The target was the protein component of ribonuclease P from Chitinophagaceae.

Target sequence: MTAIKSPHSYGKKEKLKSRKQIGQLFSAGKTIVAFPLKAIYAWQQDAEETVQAGVTTSSRQFKKAVDRNRVKRILREAYRLNKPVLIESLQQKEKKLIIFFIFLGKELPVFEEVNDKMKYVLGKLVKEVVKISADETTATGT

Starting nanobody, numbered sequentially like the target: QVQLVESGGGLVQAGGSLRLSCAASGSDSDFIFEGWYRQAPGKQRELVAAIISEELILYADSVKGRFTLSRDNAKNTVYLQMNSLKPEDTAVYYCNVNGEGNYWGQGTQVTVSS

In silico complex, binder last:
Amino acid sequence: MTAIKSPHSYGKKEKLKSRKQIGQLFSAGKTIVAFPLKAIYAWQQDAEETVQAGVTTSSRQFKKAVDRNRVKRILREAYRLNKPVLIESLQQKEKKLIIFFIFLGKELPVFEEVNDKMKYVLGKLVKEVVKISADETTATGT
Amino acid sequence: QVQLVESGGGLVQAGGSLRLSCAASGSDSDFIFEGWYRQAPGKQRELVAAIISEELILYADSVKGRFTLSRDNAKNTVYLQMNSLKPEDTAVYYCNVNGEGNYWGQGTQVTVSS
């Protein structure tokens, strides 16, 4: 019934757009840092998709729009290629999250550098997903 | 690493205006997110307005057309111009900046009397 999606797609519904969700993330979201990549995330069962993700970088470090857009494309590509394990883990646990990826570097990155950090960040998230389900299963043990 | 100094709050009659300022100083002042939240008694803190990456400006629906967020890059200061104030805007307003680190101001009271 839902639209069929490639495991590597990154469609409009998967993009983080809500002002309320963005405000929630920047005020109280949980953080994973693997410089030059920072991720801020929060659990959001009201989300339209298993993960809604956004990307950004500093306008002060990258004055030209073409450079900022290149950084954003590298972030999106790295996310798109590495997200399947996270999405599968979330679906198995019936959890949804919103996440924002921020590039903190001062120079244009190469894809491989960002990709390595994305794998690390998403791997840490998968561990958090598994941990939440174990905690819920043992809730009666107080 | 970052200090935020908020100013501009106070008491004002409905229909009036106030301008809040948030000046940032310190070694980690390249922010991705800069904005204002508010919290009224008995309510959850909510986003009022924010600038993300100096490209995207967000406003809460309740303040669109009345509030304007702006930035002075030379002073590293974010301003919230609040016009046509209503009693419902009464709250503590908090400056928030986020980048490498996440920093909050102390809060400034805005009170709008009818």

All structures and outcomes here were computed rather than measured, with changes in binding inferred from how a structure prediction model rated each variant's interface.

## E100->Y

In the binder's CDR3, E100 lay against target L104 and hydrogen-bonded through its backbone to target K38. The short version for E100->Y was likely no change in binding. The tyrosine kept both contacts and reached target F35, while binder D61 lost a salt bridge to target R19. The starting design remained the template.

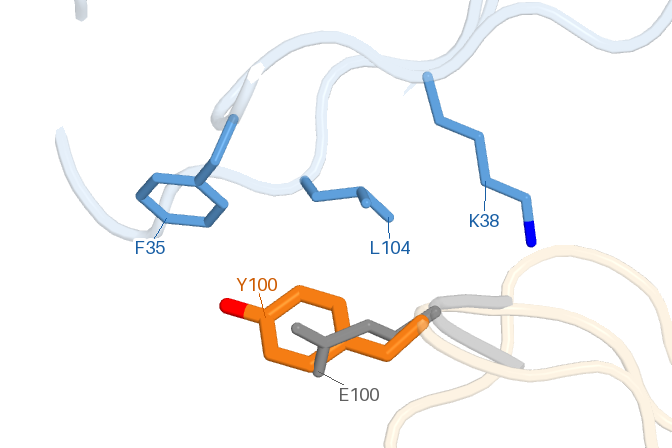
E100->Y beside target F35, K38 and L104, with the old side chain gray, the new one orange and the target's residues blue. Each close-up shows one of several predicted models, with close polar atoms joined by dashes; only those that persist from model to model count as bonds in the text.

## I32->V and E100->Y

This variant paired the same tyrosine with a substitution at CDR1 I32, which rested on target T56, T57, S58 and I102. Predicted binding improved, and both substitutions entered the template. V32 kept the same neighbors, while Y100 touched target F35 and L104 and hydrogen-bonded to the L104 backbone. Since tyrosine alone had been neutral, the smaller valine probably made the difference, though it may have needed Y100.

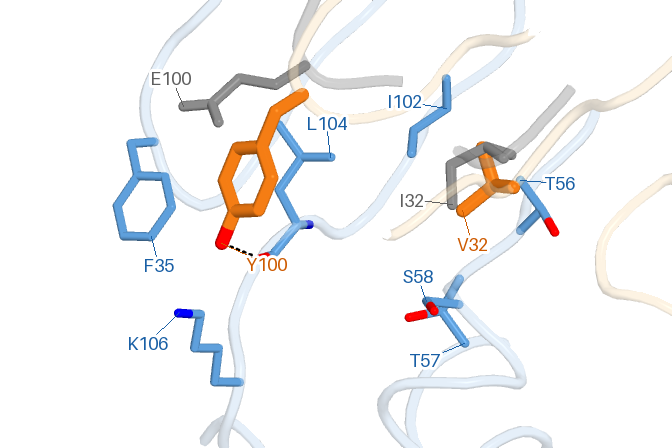
I32->V and E100->Y with target F35, T56, T57, S58, I102 and L104.

## G99->D

The backbone of CDR3 G99 formed a hydrogen bond with target K38. The computed effect of G99->D was strongly unfavorable for binding, and the template stood. No reliable complex emerged, leaving no contacts to interpret. The loop may have needed glycine's flexibility or lack of bulk.

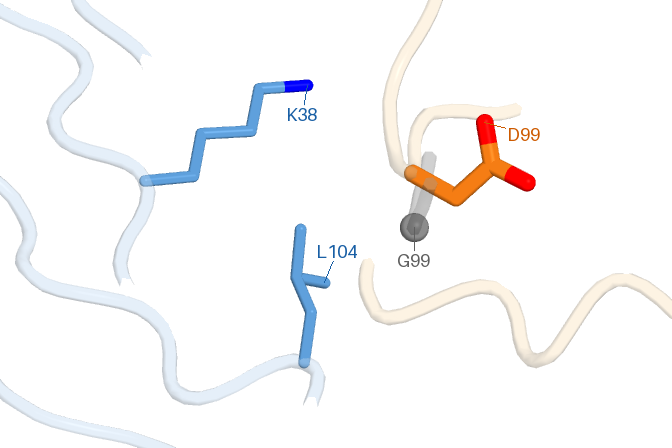
G99->D near target K38 and L104.

## S53->E

In CDR2, S53 hydrogen-bonded to target T56 and the backbone of T57. Modelled binding of the target deteriorated after S53->E, which was dropped. The glutamate formed a salt bridge with target K72, but binder E55 lost its own to that lysine, and binder I52 left target T56. The longer side chain apparently traded one ion pair for another while disturbing the packing.

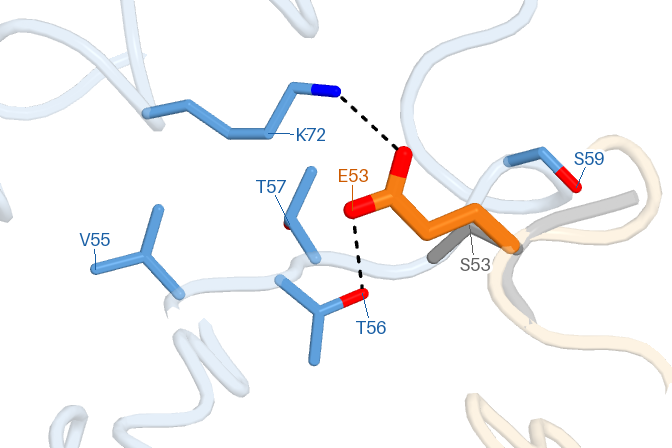
S53->E among target T56, T57, S59 and K72.

## E54->D

CDR2 E54 lay against target S59 and hydrogen-bonded to it. E54->D came out as likely better binding and joined the template. Aspartate made the same contacts, so these did not explain the gain. Possibly the shorter side chain held the same charge with less flexibility to lose on binding.

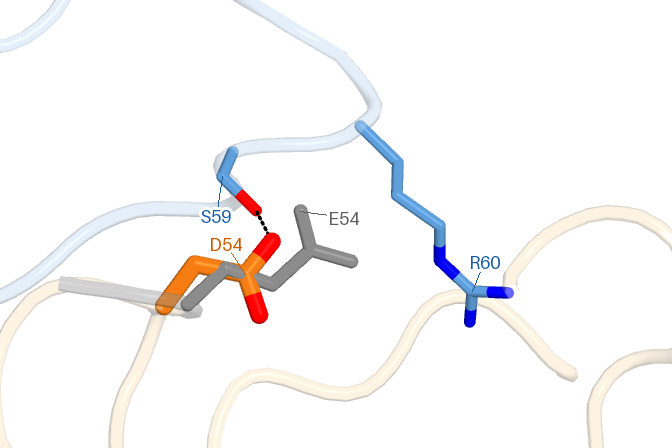
E54->D beside target S59 and R60.

## D28->T

CDR1 D28 had no consistent contact with the target. Binding with D28->T was predicted to improve, and the substitution was kept. The threonine packed against target R60 and hydrogen-bonded to it. Binder F31 also settled onto R60, and the backbones of binder S29 and F31 bonded to target S58, although binder S53 lost its bond to target T56. CDR1 seemed to sit more closely against this target loop.

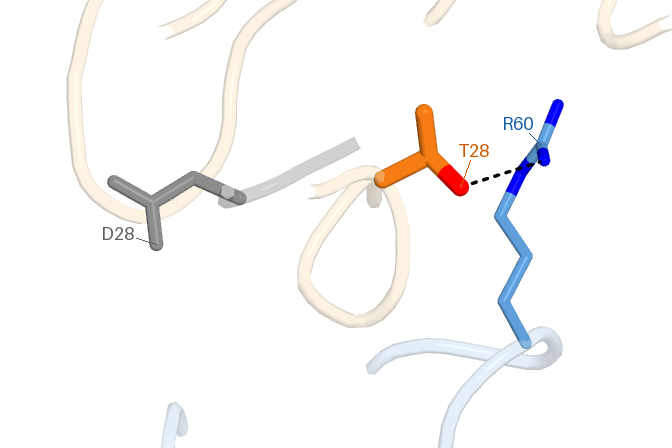
D28->T beside target R60, with the old binder laid onto the new pose.

## D30->P and D54->N

CDR1 D30 only grazed target S58 and L104, while CDR2 D54 touched and hydrogen-bonded to target S59. Together, D30->P and D54->N were computed to be unfavorable for binding, and neither was kept. P30 packed against target S58 and Q61, but N54 lacked the hydrogen bond, and binder T28 let go of target R60. Either a stiffened CDR1 or the lost charge could have been responsible.

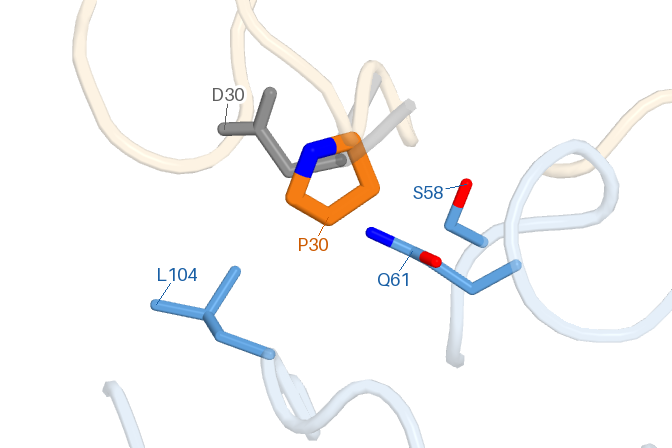
D30->P near target S58, Q61 and L104.

## S53->K

In the current template, binder S53 hydrogen-bonded to the backbone of target T57 and S59. Predicted binding deteriorated sharply after S53->K, and serine stayed. The lysine lay along target residues 56 to 59, bringing its positive charge close to R68 and K72. Binder T28 and F31 stopped packing on target R60, and binder V32 left target T56. Bulk and repulsion probably both contributed.

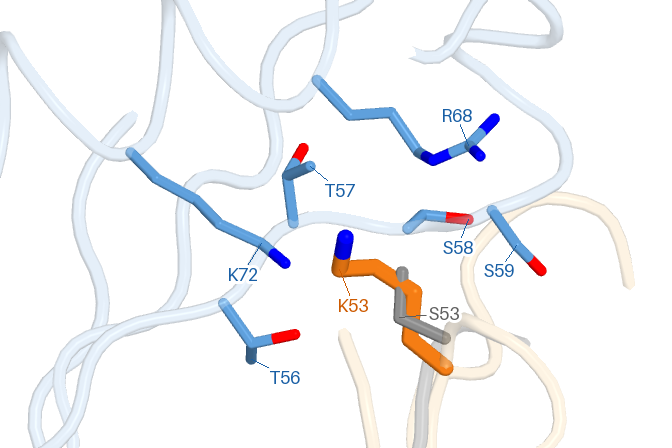
S53->K among target T56, T57, S58, S59, R68 and K72.

## L58->Y

CDR2 L58 rested on R19 and I22 in a target helix. For L58->Y, the prediction was much worse binding, so the template was unchanged. The tyrosine touched target R19 and K20 but missed I22, and framework Y37 lost its packing against target G23. The ring was probably a poor fit where leucine had made a compact hydrophobic contact.

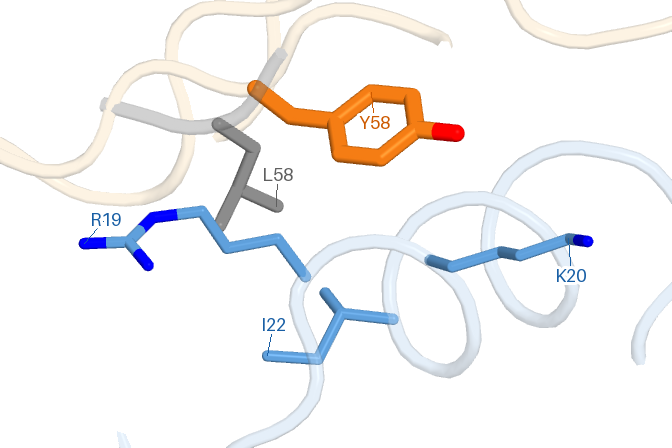
L58->Y against target R19, K20 and I22.

## E34->D

CDR1 E34 formed a salt bridge with target R60. Modelled binding worsened with E34->D, and glutamate was retained. The salt bridge survived, but binder T28 and N76 lost their hydrogen bonds to R60. The shorter acid may have drawn the arginine away from its other partners.

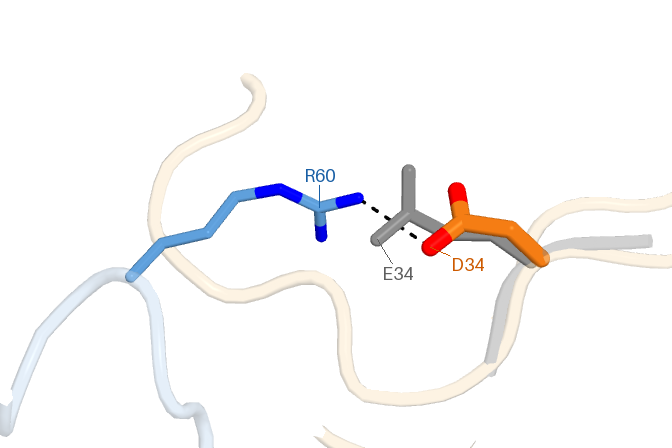
E34->D beside target R60.

## S29->A and G99->K

CDR1 S29 hydrogen-bonded to target S58 and Q61, and the backbone of CDR3 G99 to target K38. The expected effect of S29->A with G99->K was strongly unfavorable for binding, and both were discarded. A29 made no lasting contact, and binder T28 came off target R60, while K99 kept the backbone bond. Loosening of CDR1 was a plausible cause, but so was replacing the glycine, as G99->D had suggested.

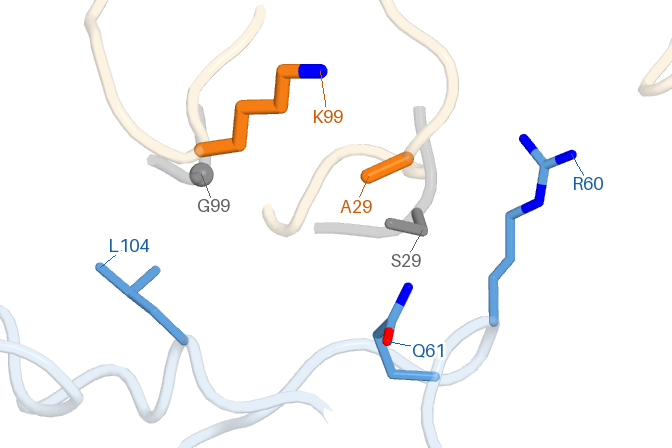
S29->A and G99->K with target R60, Q61 and L104.

## S53->D

This variant put aspartate in place of binder S53, the hydrogen-bond partner of the target's T57 and S59 backbone. Computed binding deteriorated, and the template held. D53 gained a salt bridge to target K72 but gave up the backbone bonds. As with glutamate, a complementary charge apparently could not make up for serine's close fit.

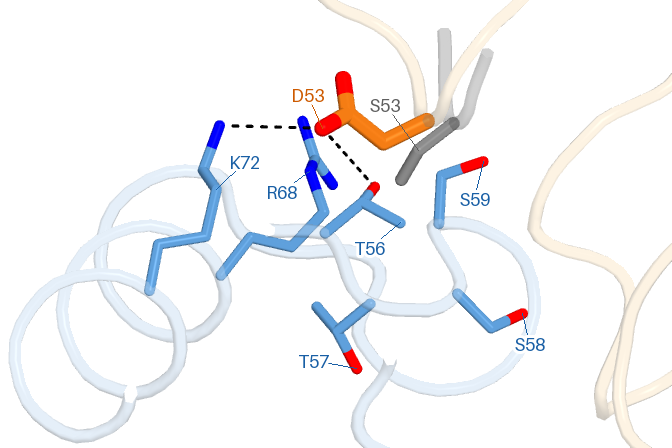
S53->D among target T56, T57, S58, S59, R68 and K72.

## F31->I and S53->N

CDR1 F31 lay on target R60 and bonded through its backbone to target S58, while CDR2 S53 held the target's T57 and S59 backbone. In short, F31->I with S53->N likely bound much worse, and neither was adopted. Both new residues preserved these contacts, and N53 added a hydrogen bond to target T56. However, binder T28 stopped packing on target R60, and binder I52 left target T56. Crowding at position 53 or loss of the aromatic ring could have shifted the loops.

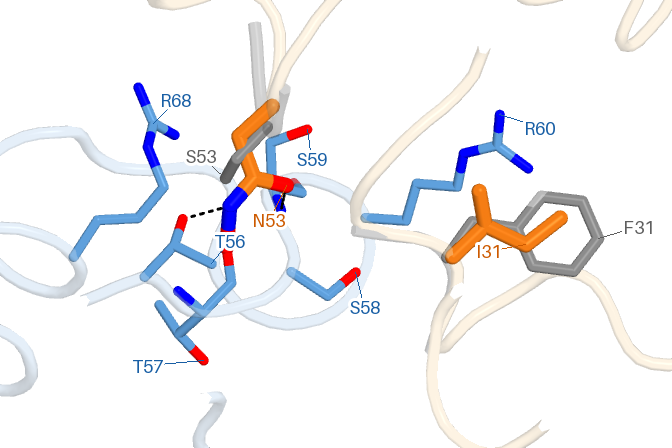
F31->I and S53->N with target T56, T57, S58, S59 and R60.

## E34->Q and I52->T

CDR1 E34 paired with target R60, and CDR2 I52 packed against target T56. Binding with E34->Q and I52->T was predicted to worsen greatly, so the template stood. Neither new residue kept a stable contact, and binder F31 moved its backbone bond from target S58 to S59. A salt bridge and a nonpolar contact had vanished together, and their costs could not be separated.

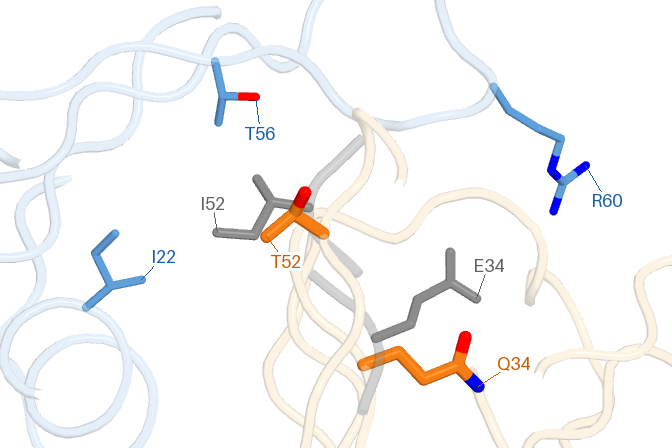
E34->Q and I52->T with target I22, T56 and R60.

## F33->Q and L58->E

CDR1 F33 lay against target F26, and CDR2 L58 against target R19 and I22. The modelled effect of F33->Q with L58->E was highly unfavorable for binding, and both were rejected. Q33 still touched F26, but E58 touched only R19, with no salt bridge. Both substitutions put polar groups at hydrophobic contacts, and either could have mattered. Like tyrosine, glutamate at position 58 missed target I22.

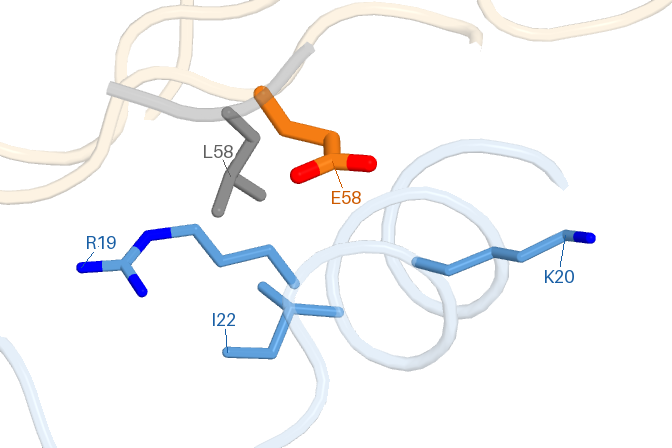
L58->E against target R19, K20 and I22.

## S53->W

Here tryptophan replaced binder S53, whose hydrogen bonds went to the target backbone at T57 and S59. Predicted binding deteriorated severely, and serine again stayed. No trustworthy pose was obtained. Every replacement tried here was larger than serine, so limited space was the simplest inference.

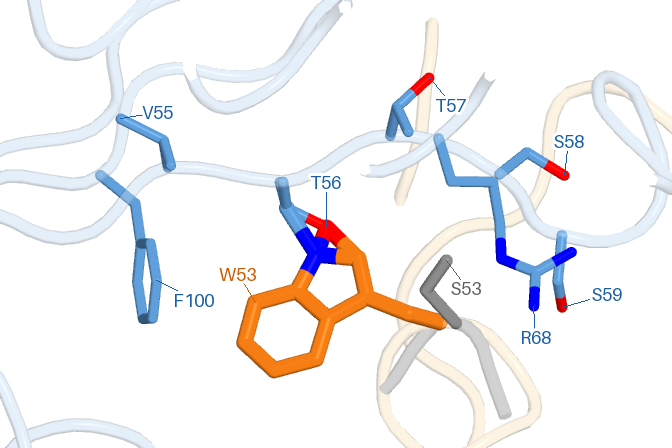
S53->W near target T56, T57, S58, S59, R68 and F100.

## L56->K

CDR2 L56 only brushed target I22. The verdict on L56->K was likely better binding, and it entered the template. The lysine had no persistent target contact, so its effect was probably indirect. Binder I52 moved from target T56 onto F26 and F100, while binder D54 exchanged its hydrogen bond to target S59 for a salt bridge with R68.

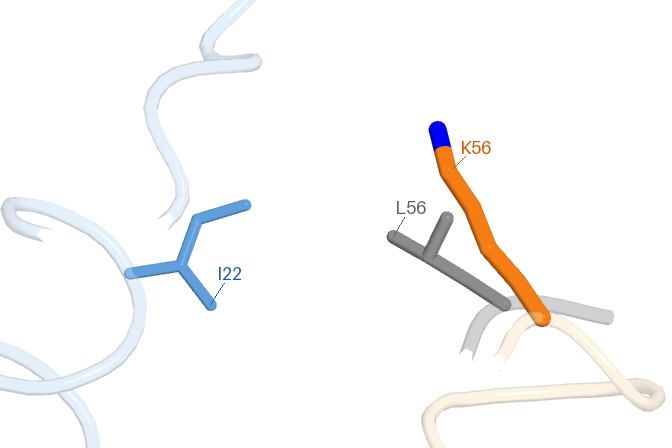
L56->K near target I22.

## The resulting design

The best design carried D28->T, I32->V, E54->D, L56->K and E100->Y. It was predicted to bind far better than the starting nanobody, with a confidently modelled interface.

Final sequence: QVQLVESGGGLVQAGGSLRLSCAASGSTSDFVFEGWYRQAPGKQRELVAAIISDEKILYADSVKGRFTLSRDNAKNTVYLQMNSLKPEDTAVYYCNVNGYGNYWGQGTQVTVSS

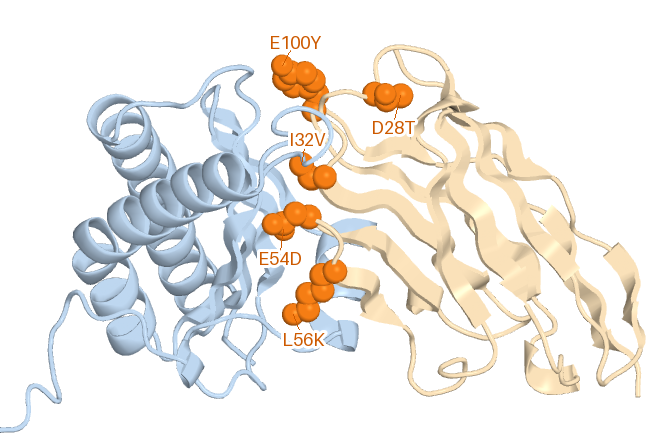
The whole final complex, with the target pale blue, the binder pale orange and the side chains that differ from the start as orange spheres.

## What the target wanted

The predictions favored a close fit around the target's 57 to 61 loop. Target R60 was held by binder T28, F31, E34 and N76, and many weaker variants loosened the threonine's grip. At binder position 34, glutamate was preferred to the shorter aspartate. Position 54 showed the reverse, with aspartate ending up paired to target R68 and K72. Valine suited position 32, and the small serine hydroxyl suited position 53.

The favored designs also kept nonpolar contacts: binder L58 on target I22, F33 and I52 on target F26, and framework Y37, L47 and W104 along target G23 and S27. In CDR3, binder N98 and the backbone of G99 held target K38, with Y100 against target F35 and L104. Lysine was favored at binder position 56, where it stayed clear of the target.

The predictions argued against anything larger than serine at binder position 53, replacing G99, or exchanging L58 for an aromatic or acidic residue. Although the target site was rich in positive charge, adding an acid was no dependable route to better predicted binding when it disturbed the existing fit.